# Design review: a minibinder against a probable chorismate pyruvate-lyase

Target, a probable chorismate pyruvate-lyase from Idiomarina loihiensis: MTTEFYATPAFPVSKALQWTPPEQLELTPTQADWLLYEGSLTERLKQIGQQFSVKLLGQQLLAPNTEEKQRLKGKDQAVIREVLLYCNEKPWVFARSLFSPSAENANTLNLQQLGNQSLGESLFARSDLYCGDIEVAKVALEHPVARLNQQWFGINQRLLSRRRIFSTGGEQLLVSEVFLQPSPLYSSPNNRS

Starting binder, 93 residues: SETLAERFERLLEEHGVSVEEALEVLQENLGLDEEAAFGHLVSAANPDEDLSEEQVEARLQVNFAPFLKNGSPGLREAVEEYKEAVREAARAR

The predicted pose of the binder on its target:
């Protein structure tokens, strides 16, 4: 069977990453351009790709991992949302978002009813959005997302990830994105010619 | 020695509801494909044992809400009985 079927990742993916400031990683200009982009990733992907879609993997009230709890100053529950962002029918990004289940947050951002819609679009439409500093990470080869990337694309490599804390409507959201093999971060200029 | 996930399946059966029906409700209300809906159901039906009663209640309300909008009366009844079983298990600890 010839298939471009991409098996659904097991929700939730709770394994922590080792987040650092961007200057602690050696990034190519292309990698820095993508990881340090401060605008809406969703809008950027729509502008670059012929097709863009969001595939919801899950959204539930769960415990953050230990590192996320520390980063969020002791929050012990959050709505955890995980999606794949598709460009041109291939998964380019695995995204994991943590946000409060408060009724005001749900009404303000419509987060409980997002489904297969983009969280990034809802965030960047907000006039009161505050964007925190970007953190970056290299994904360990044994991390579930790296294993899925290897399973899907046949390449065993350390993926790159970024994370920010956003604030809007008096609430914080933690958003992380792991860039997958089809994304531009891993293309070689010599392989295109 | 019935697990919580096994109890949920039994309660569905007692109300004449298949697991496939529960999965279809998740697919419709959340936009999940079937594999994602199955994983989502398993996660929701297997809450951590270290939760306070307040945390358990919050999880039950959020994670089972998708079944209450478009679920059949049997599905909704099974979900409510399951939620009560989880509450009782938490109180017994």
């Amino acid at each position: 069977m010839t298939t471009e079927f991409y098996a659904t990742p097991a929700f939730p993916v709770s394994k922590a990453l080792q987040w650092t400031p961007p200057e602690q990683l050696e990034l190519t200009p292309t990698q820095a351009d993508w990881l340090l982009y401060e605008g809406s990733l969703t809008e950027r992907l729509k502008q670059i790709g012929q097709q863009f879609s969001v595939k919801l993997l899950g959204q539930q009230l769960l415990a953050p991992n230990t590192e996320e709890k520390q980063r969020l100053k002791g929050k012990d529950q959050a709505v955890i949302r995980e999606v794949l962002l598709y460009c041109n029918e291939k998964p380019w990004v695995f995204a994991r978002s943590l946000f409060s289940p408060s009724a005001e947050n749900a009404n303000t951002l419509n987060l409980q009813q997002l489904g297969n819609q983009s969280l990034g679009e809802s965030l960047f439409a907000r006039s009161d959005l505050y964007c925190g500093d970007i953190e970056v990470a290299k994904v360990a080869l044994e991390h579930p997302v790296a294993r899925l990337n290897q399973q899907w694309f046949g390449i065993n490599q350390r993926l790159l990830s970024r994370r920010r804390i956003f604030s809007t409507g008096g609430e914080q959201l933690l958003v992380s994105e792991v860039f997958l093999q089809p994304s531009p971060l891993y293309s070689s200029p010599n392989n295109r010619s | 020695s019935e697990t919580l996930a096994e109890r949920f399946e039994r309660l569905l059966e007692e109300h004449g509801v298949s697991v496939e029906e529960a999965l279809e409700v998740l697919q419709e209300n959340l936009g999940l494909d079937e594999e994602a809906a199955f994983g989502h159901l398993v996660s929701a039906a297997n809450p951590d044992e270290d939760l306070s009663e307040e945390q358990v209640e919050a999880r039950l309300q959020v994670n089972f809400a998708p079944f209450l909008k478009n679920g059949s009366p049997g599905l909704r009844e099974a979900v409510e009985e399951y939620k009560e079983a989880v509450r009782e298990a938490a109180r017994a600890r």

The site centred on the target's strand from K55 to L62, flanked by loop residues T8, F11, Q77 and N116. The binder's loop at G31 to D33 met the start of that strand, helix 3 laid H40 across its middle, and helix 4 gathered around target L61. All structures and outcomes here were in silico predictions, with binding judged from a model's assessment of the interface and never measured.

## 1. G31→Y + V62→L

Predicted binding was weaker for this mutant. Binder Y31 kept the backbone hydrogen bond to target N116 and leaned on neighbouring G115, while the new leucine on helix 4 held target L61 and reached P101. Meanwhile, binder E35 shifted its packing from target T8 to T3, Y6 and A7. The added contacts did not explain the decline, and neither mutation was kept.

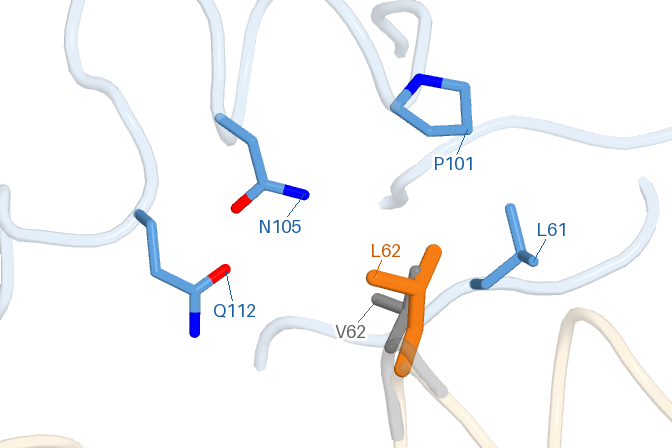
Binder V62→L beside target L61, P101, N105 and Q112, with the old side chain gray, the new one orange and target residues blue. Here and below, any dashes link polar atoms that lie close in one sampled model; a bond that most other predictions lack is treated as absent in the text.

## 2. L30→I + E35→S

The modelled interface deteriorated. On helix 2, isoleucine only grazed the target, as leucine had. On helix 3, E35 had rested against target T8 and hydrogen-bonded to its backbone, whereas the shorter serine found no lasting partner. Binder H40 also lost its hold on target G58 and Q59. These losses may have outweighed new contacts with target P101 and Q112, and the baseline stood.

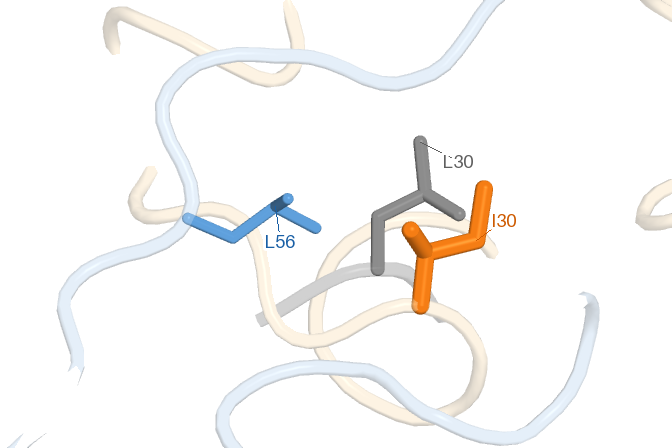
Binder L30→I beside target L56.

## 3. L32→Y + A58→R

This pair was predicted to weaken binding greatly. Binder L32 had nestled against target L56 and L57; tyrosine traded L57 for G58 and a hydrogen bond to the Q59 backbone. Binder H40 lost those same G58 and Q59 contacts, and G31 lost its bond to target N116, suggesting that the ring displaced its neighbours. R58 formed a salt bridge from helix 4 to target D76, but its own effect could not be separated. Both were dropped.

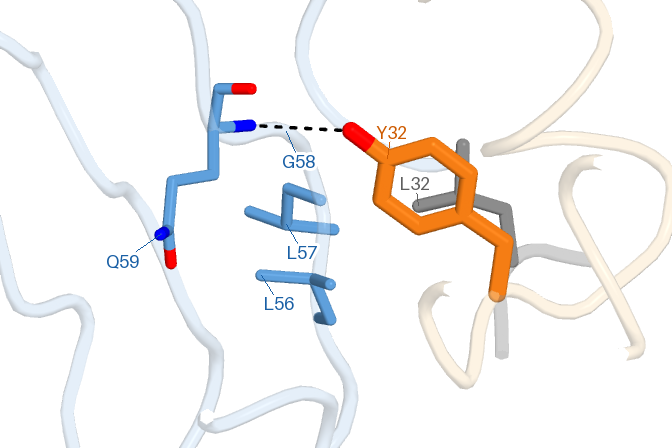
Binder L32→Y with target L56, L57, G58 and Q59.

## 4. A58→E

Predicted binding was probably weaker. Alanine had only brushed target L61 and Q77, while glutamate packed against the former and hydrogen-bonded to the latter. The contacts offered no reason for a loss, though partly burying a charge beside leucine could have been costly. Alanine stayed.

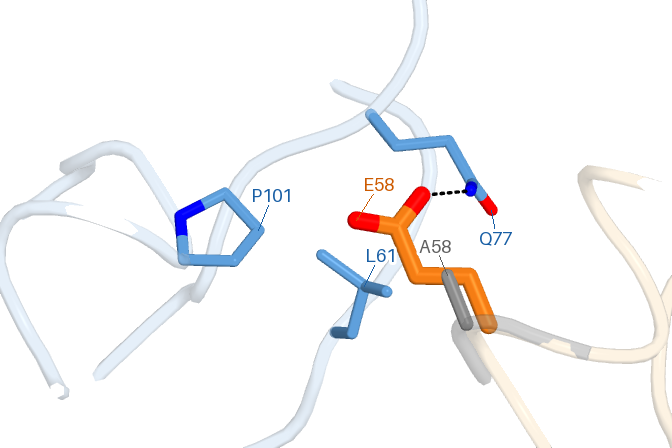
Binder A58→E near target L61, Q77 and P101.

## 5. E35→S + H40→T

With these helix 3 mutations, the modelled interface deteriorated. H40 had lain against target F11, G58 and Q60, hydrogen-bonding to Q60 and the Q59 backbone. Threonine retained only Q60 as a partner, perhaps because its short, branched side chain could not span the patch. Binder S35 still touched target T8 but lacked the bond to its backbone. Either loss could have mattered, and the baseline was unchanged.

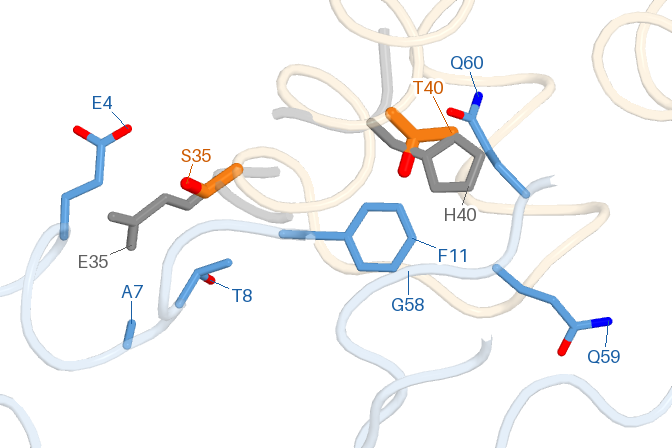
Binder H40→T + E35→S with target residues including T8, F11, G58, Q59 and Q60.

## 6. D33→Y

The mutation was predicted to weaken binding. In the binder's loop, aspartate had made a salt bridge with target K55 and a hydrogen bond to T8. Tyrosine packed against both instead, and its backbone bonded to that of target L56. Helix 3 gained contacts too, so the charge pairing seemed worth more than extra packing. D33 was retained.

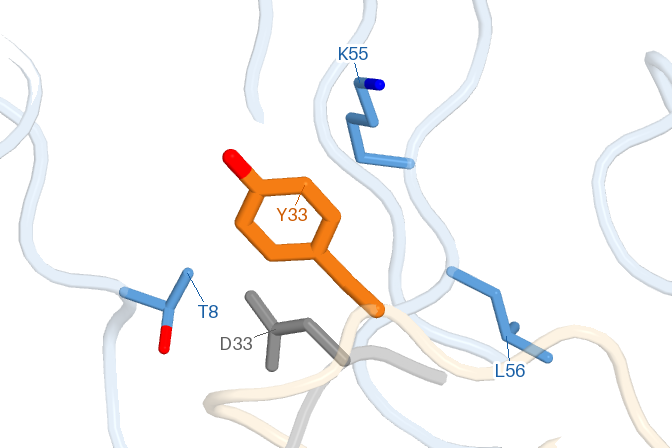
Binder D33→Y with target T8, K55 and L56.

## 7. Q55→S

Predicted binding was weaker than for the baseline. On helix 4, glutamine had lain against target Q77, and serine replaced that packing with a hydrogen bond. Elsewhere, binder K69 bonded to target Q113, while binder E35 stopped packing against target T8. A hydrogen bond competing with water may have been poor compensation for the longer side chain, and serine was not kept.

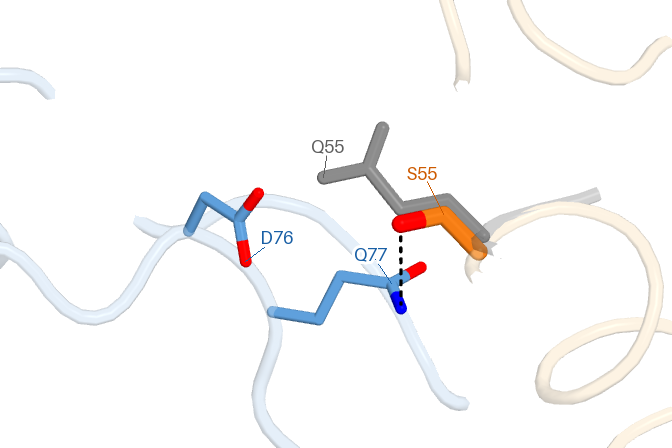
Binder Q55→S beside target D76 and Q77.

## 8. V62→Y

The modelled interface improved slightly. Valine had packed only against target L61. Tyrosine kept that contact, extended from helix 4 to target Q60, V79, E104 and Q112, and hydrogen-bonded to Q59; binder A36 also settled against target L57. A broad ring with a polar tip plausibly suited this mixed surface, offering chemistry that the leucine in mutant 1 lacked. This mutant became the baseline.

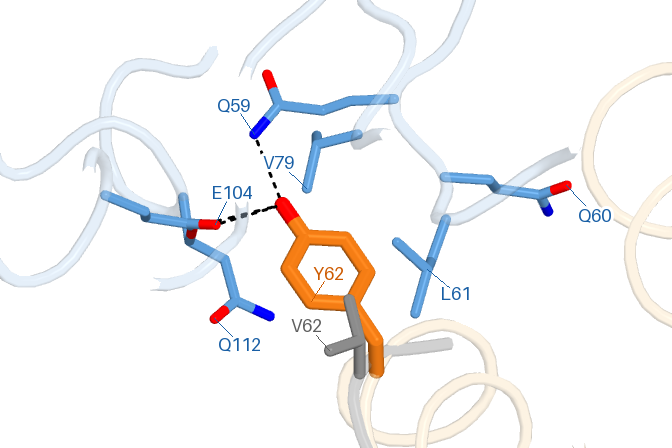
Binder V62→Y among target Q59, Q60, L61, V79, E104 and Q112.

## 9. A36→S + R59→A

Together these were predicted to strengthen binding. Both positions nevertheless lost contact: S36 on helix 3 only skimmed target L57, and A59 on helix 4 gave up arginine's packing against target L61, L62 and Q77, along with its bond to Q77. Binder Y62 and N63 also shed some packing.

New hydrogen bonds, however, joined binder D48 to the target's A63 backbone and the binder's Q55 backbone to target Q77. Removing the bulky arginine may have let this region seat better, although neither mutation was tested alone. Both joined Y62 in the baseline.

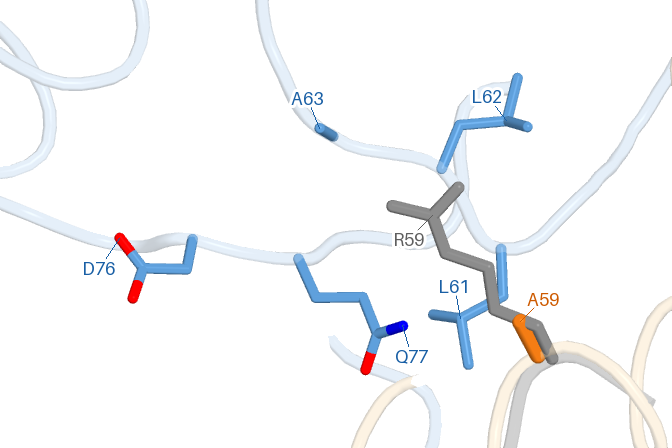
Binder R59→A with target L61, L62, A63, D76 and Q77.

## 10. G31→L + A59→L

Predicted binding was slightly weaker. Binder L31 made only the backbone bond to target N116 that glycine had supplied, and L59 remained as marginal to target L61 and Q77 as alanine. Although binder N63 regained packing against target L61, the larger side chains added little themselves, and the loop may have missed glycine's flexibility. Neither was adopted.

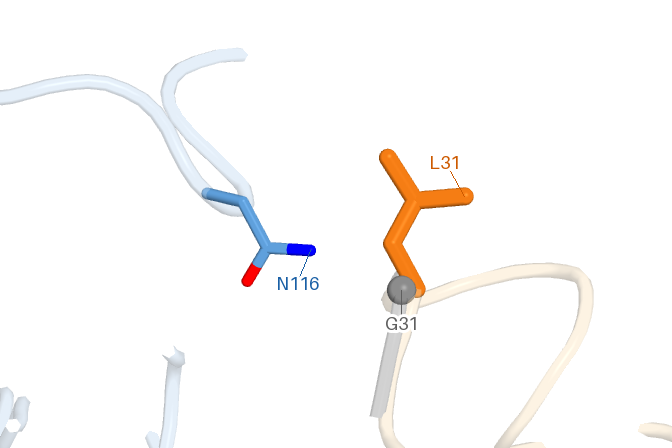
Binder G31→L beside target N116.

## 11. F38→E + H40→N

The modelled interface improved slightly with this helix 3 pair. Binder position 38 had no stable target contact as either residue. N40 kept histidine's contact with target F11 and its backbone bond to Q60, but gave up the other contacts from G58 to Q60 and bonded to the target's L57 backbone. The binder's A44 backbone also gained a bond to target Q60.

Unlike threonine in mutant 5, the amide still engaged both F11 and the strand's backbone, which may have helped, though an indirect effect of E38 remained possible. Both mutations entered the baseline.

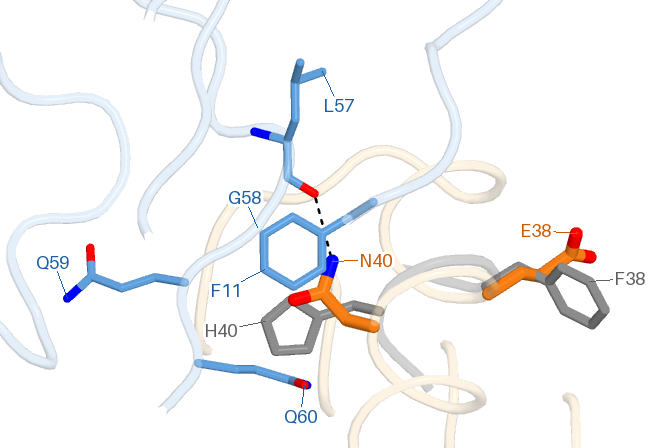
Binder H40→N + F38→E with target F11 and L57 through Q60.

## 12. N70→K

Predicted binding was essentially unchanged. Neither asparagine nor lysine engaged the target from this binder loop, consistent with a position outside the interface. The bond from binder A44 to target Q60 disappeared without evident cost. The baseline kept N70.

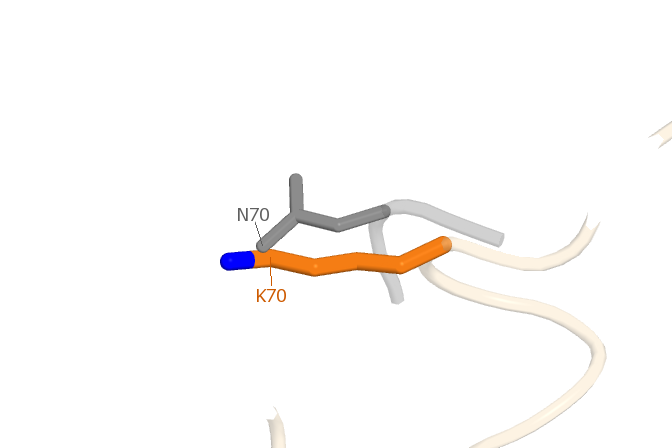
Binder N70→K, with no target residue close enough to draw.

## 13. T3→S + V42→A

These mutations were predicted to weaken binding. Neither position, in the binder's opening loop and helix 3 respectively, held the target before or after. Binder S43 lost its hydrogen bond to target Q60, while binder D33, L51 and Y62 gained packing. The cause was unclear, though trimming V42 might have loosened support for helix 3. The pair was discarded.

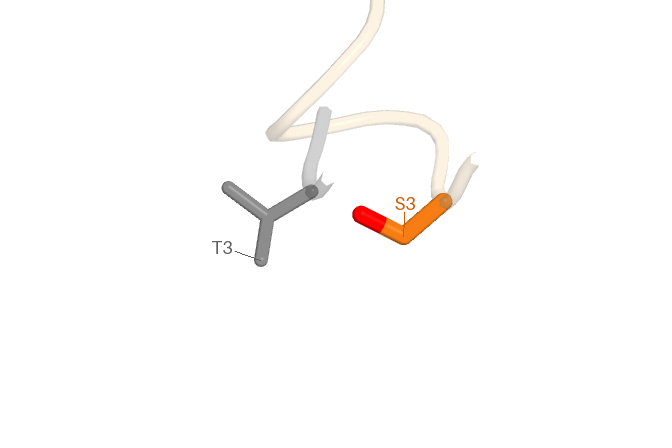
Binder T3→S, with no target residue within drawing range.

## 14. S36→F + A58→Y

The modelled interface deteriorated. In this baseline, binder S36 rested against target L57; phenylalanine did likewise and reached P9. Binder Y58, like alanine, scarcely met target L61 and Q77. Binder E9 picked up target M1 and T2, and binder A44 lost its bond to target Q60. That loss had been tolerated in mutant 12, so the contacts gave no clear explanation. Neither ring was kept.

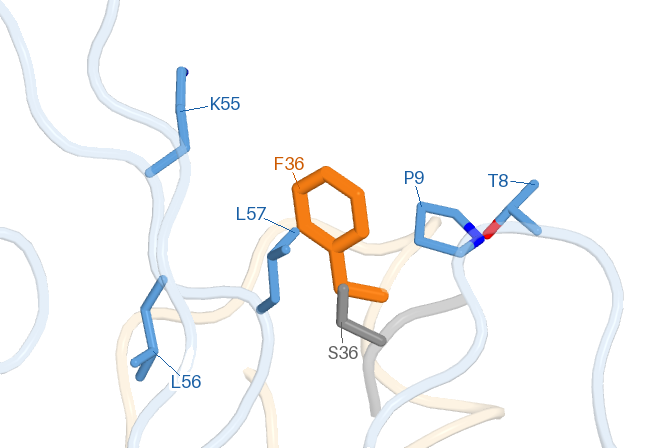
Binder S36→F with target T8, P9, K55, L56 and L57.

## The resulting design

The best design was mutant 11, carrying A36→S + F38→E + H40→N + R59→A + V62→Y. Its predicted binding was far stronger than that of the starting binder, and its interface was modelled with confidence.

Final binder: SETLAERFERLLEEHGVSVEEALEVLQENLGLDEESAEGNLVSAANPDEDLSEEQVEAALQYNFAPFLKNGSPGLREAVEEYKEAVREAARAR

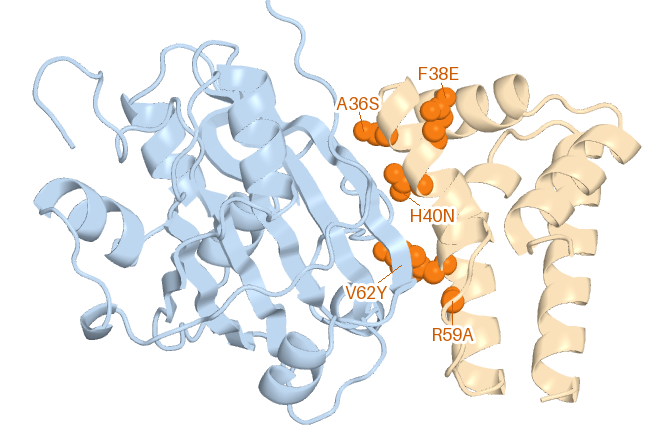
The final complex, with the target pale blue, the binder pale orange and side chains that differ from the start as orange spheres.

## What the predictions favored

The predictions favored a binder that followed the target's K55 to L62 strand with both packing and hydrogen bonds. At one end, this meant glycine at binder position 31, leucine at 32 against target L56 and L57, and acidic residues at 33 for target K55 and at 35 for target T8. In the middle, polar N40 and S43 on the binder engaged target F11 and Q60, with a small residue at 36 beside target L57. At the far end, binder D48, Q55 and N63 supplied hydrogen bonds around a small residue at 59. Tyrosine at binder position 62, covering target Q59 to L61 and V79, gave the only predicted gain traceable to a single mutation.

The predictions argued against exchanging the binder's D33 charge for a ring, shortening its Q55 to serine and, less certainly, placing glutamate at 58. Bulkier residues at binder positions 31, 32, 36 and 58, serine at 35, threonine at 40 and alanine at 42 also appeared in mutants with weaker predicted binding, though those cautions rested on paired mutations. Extra contacts alone were a poor guide to a better modelled interface.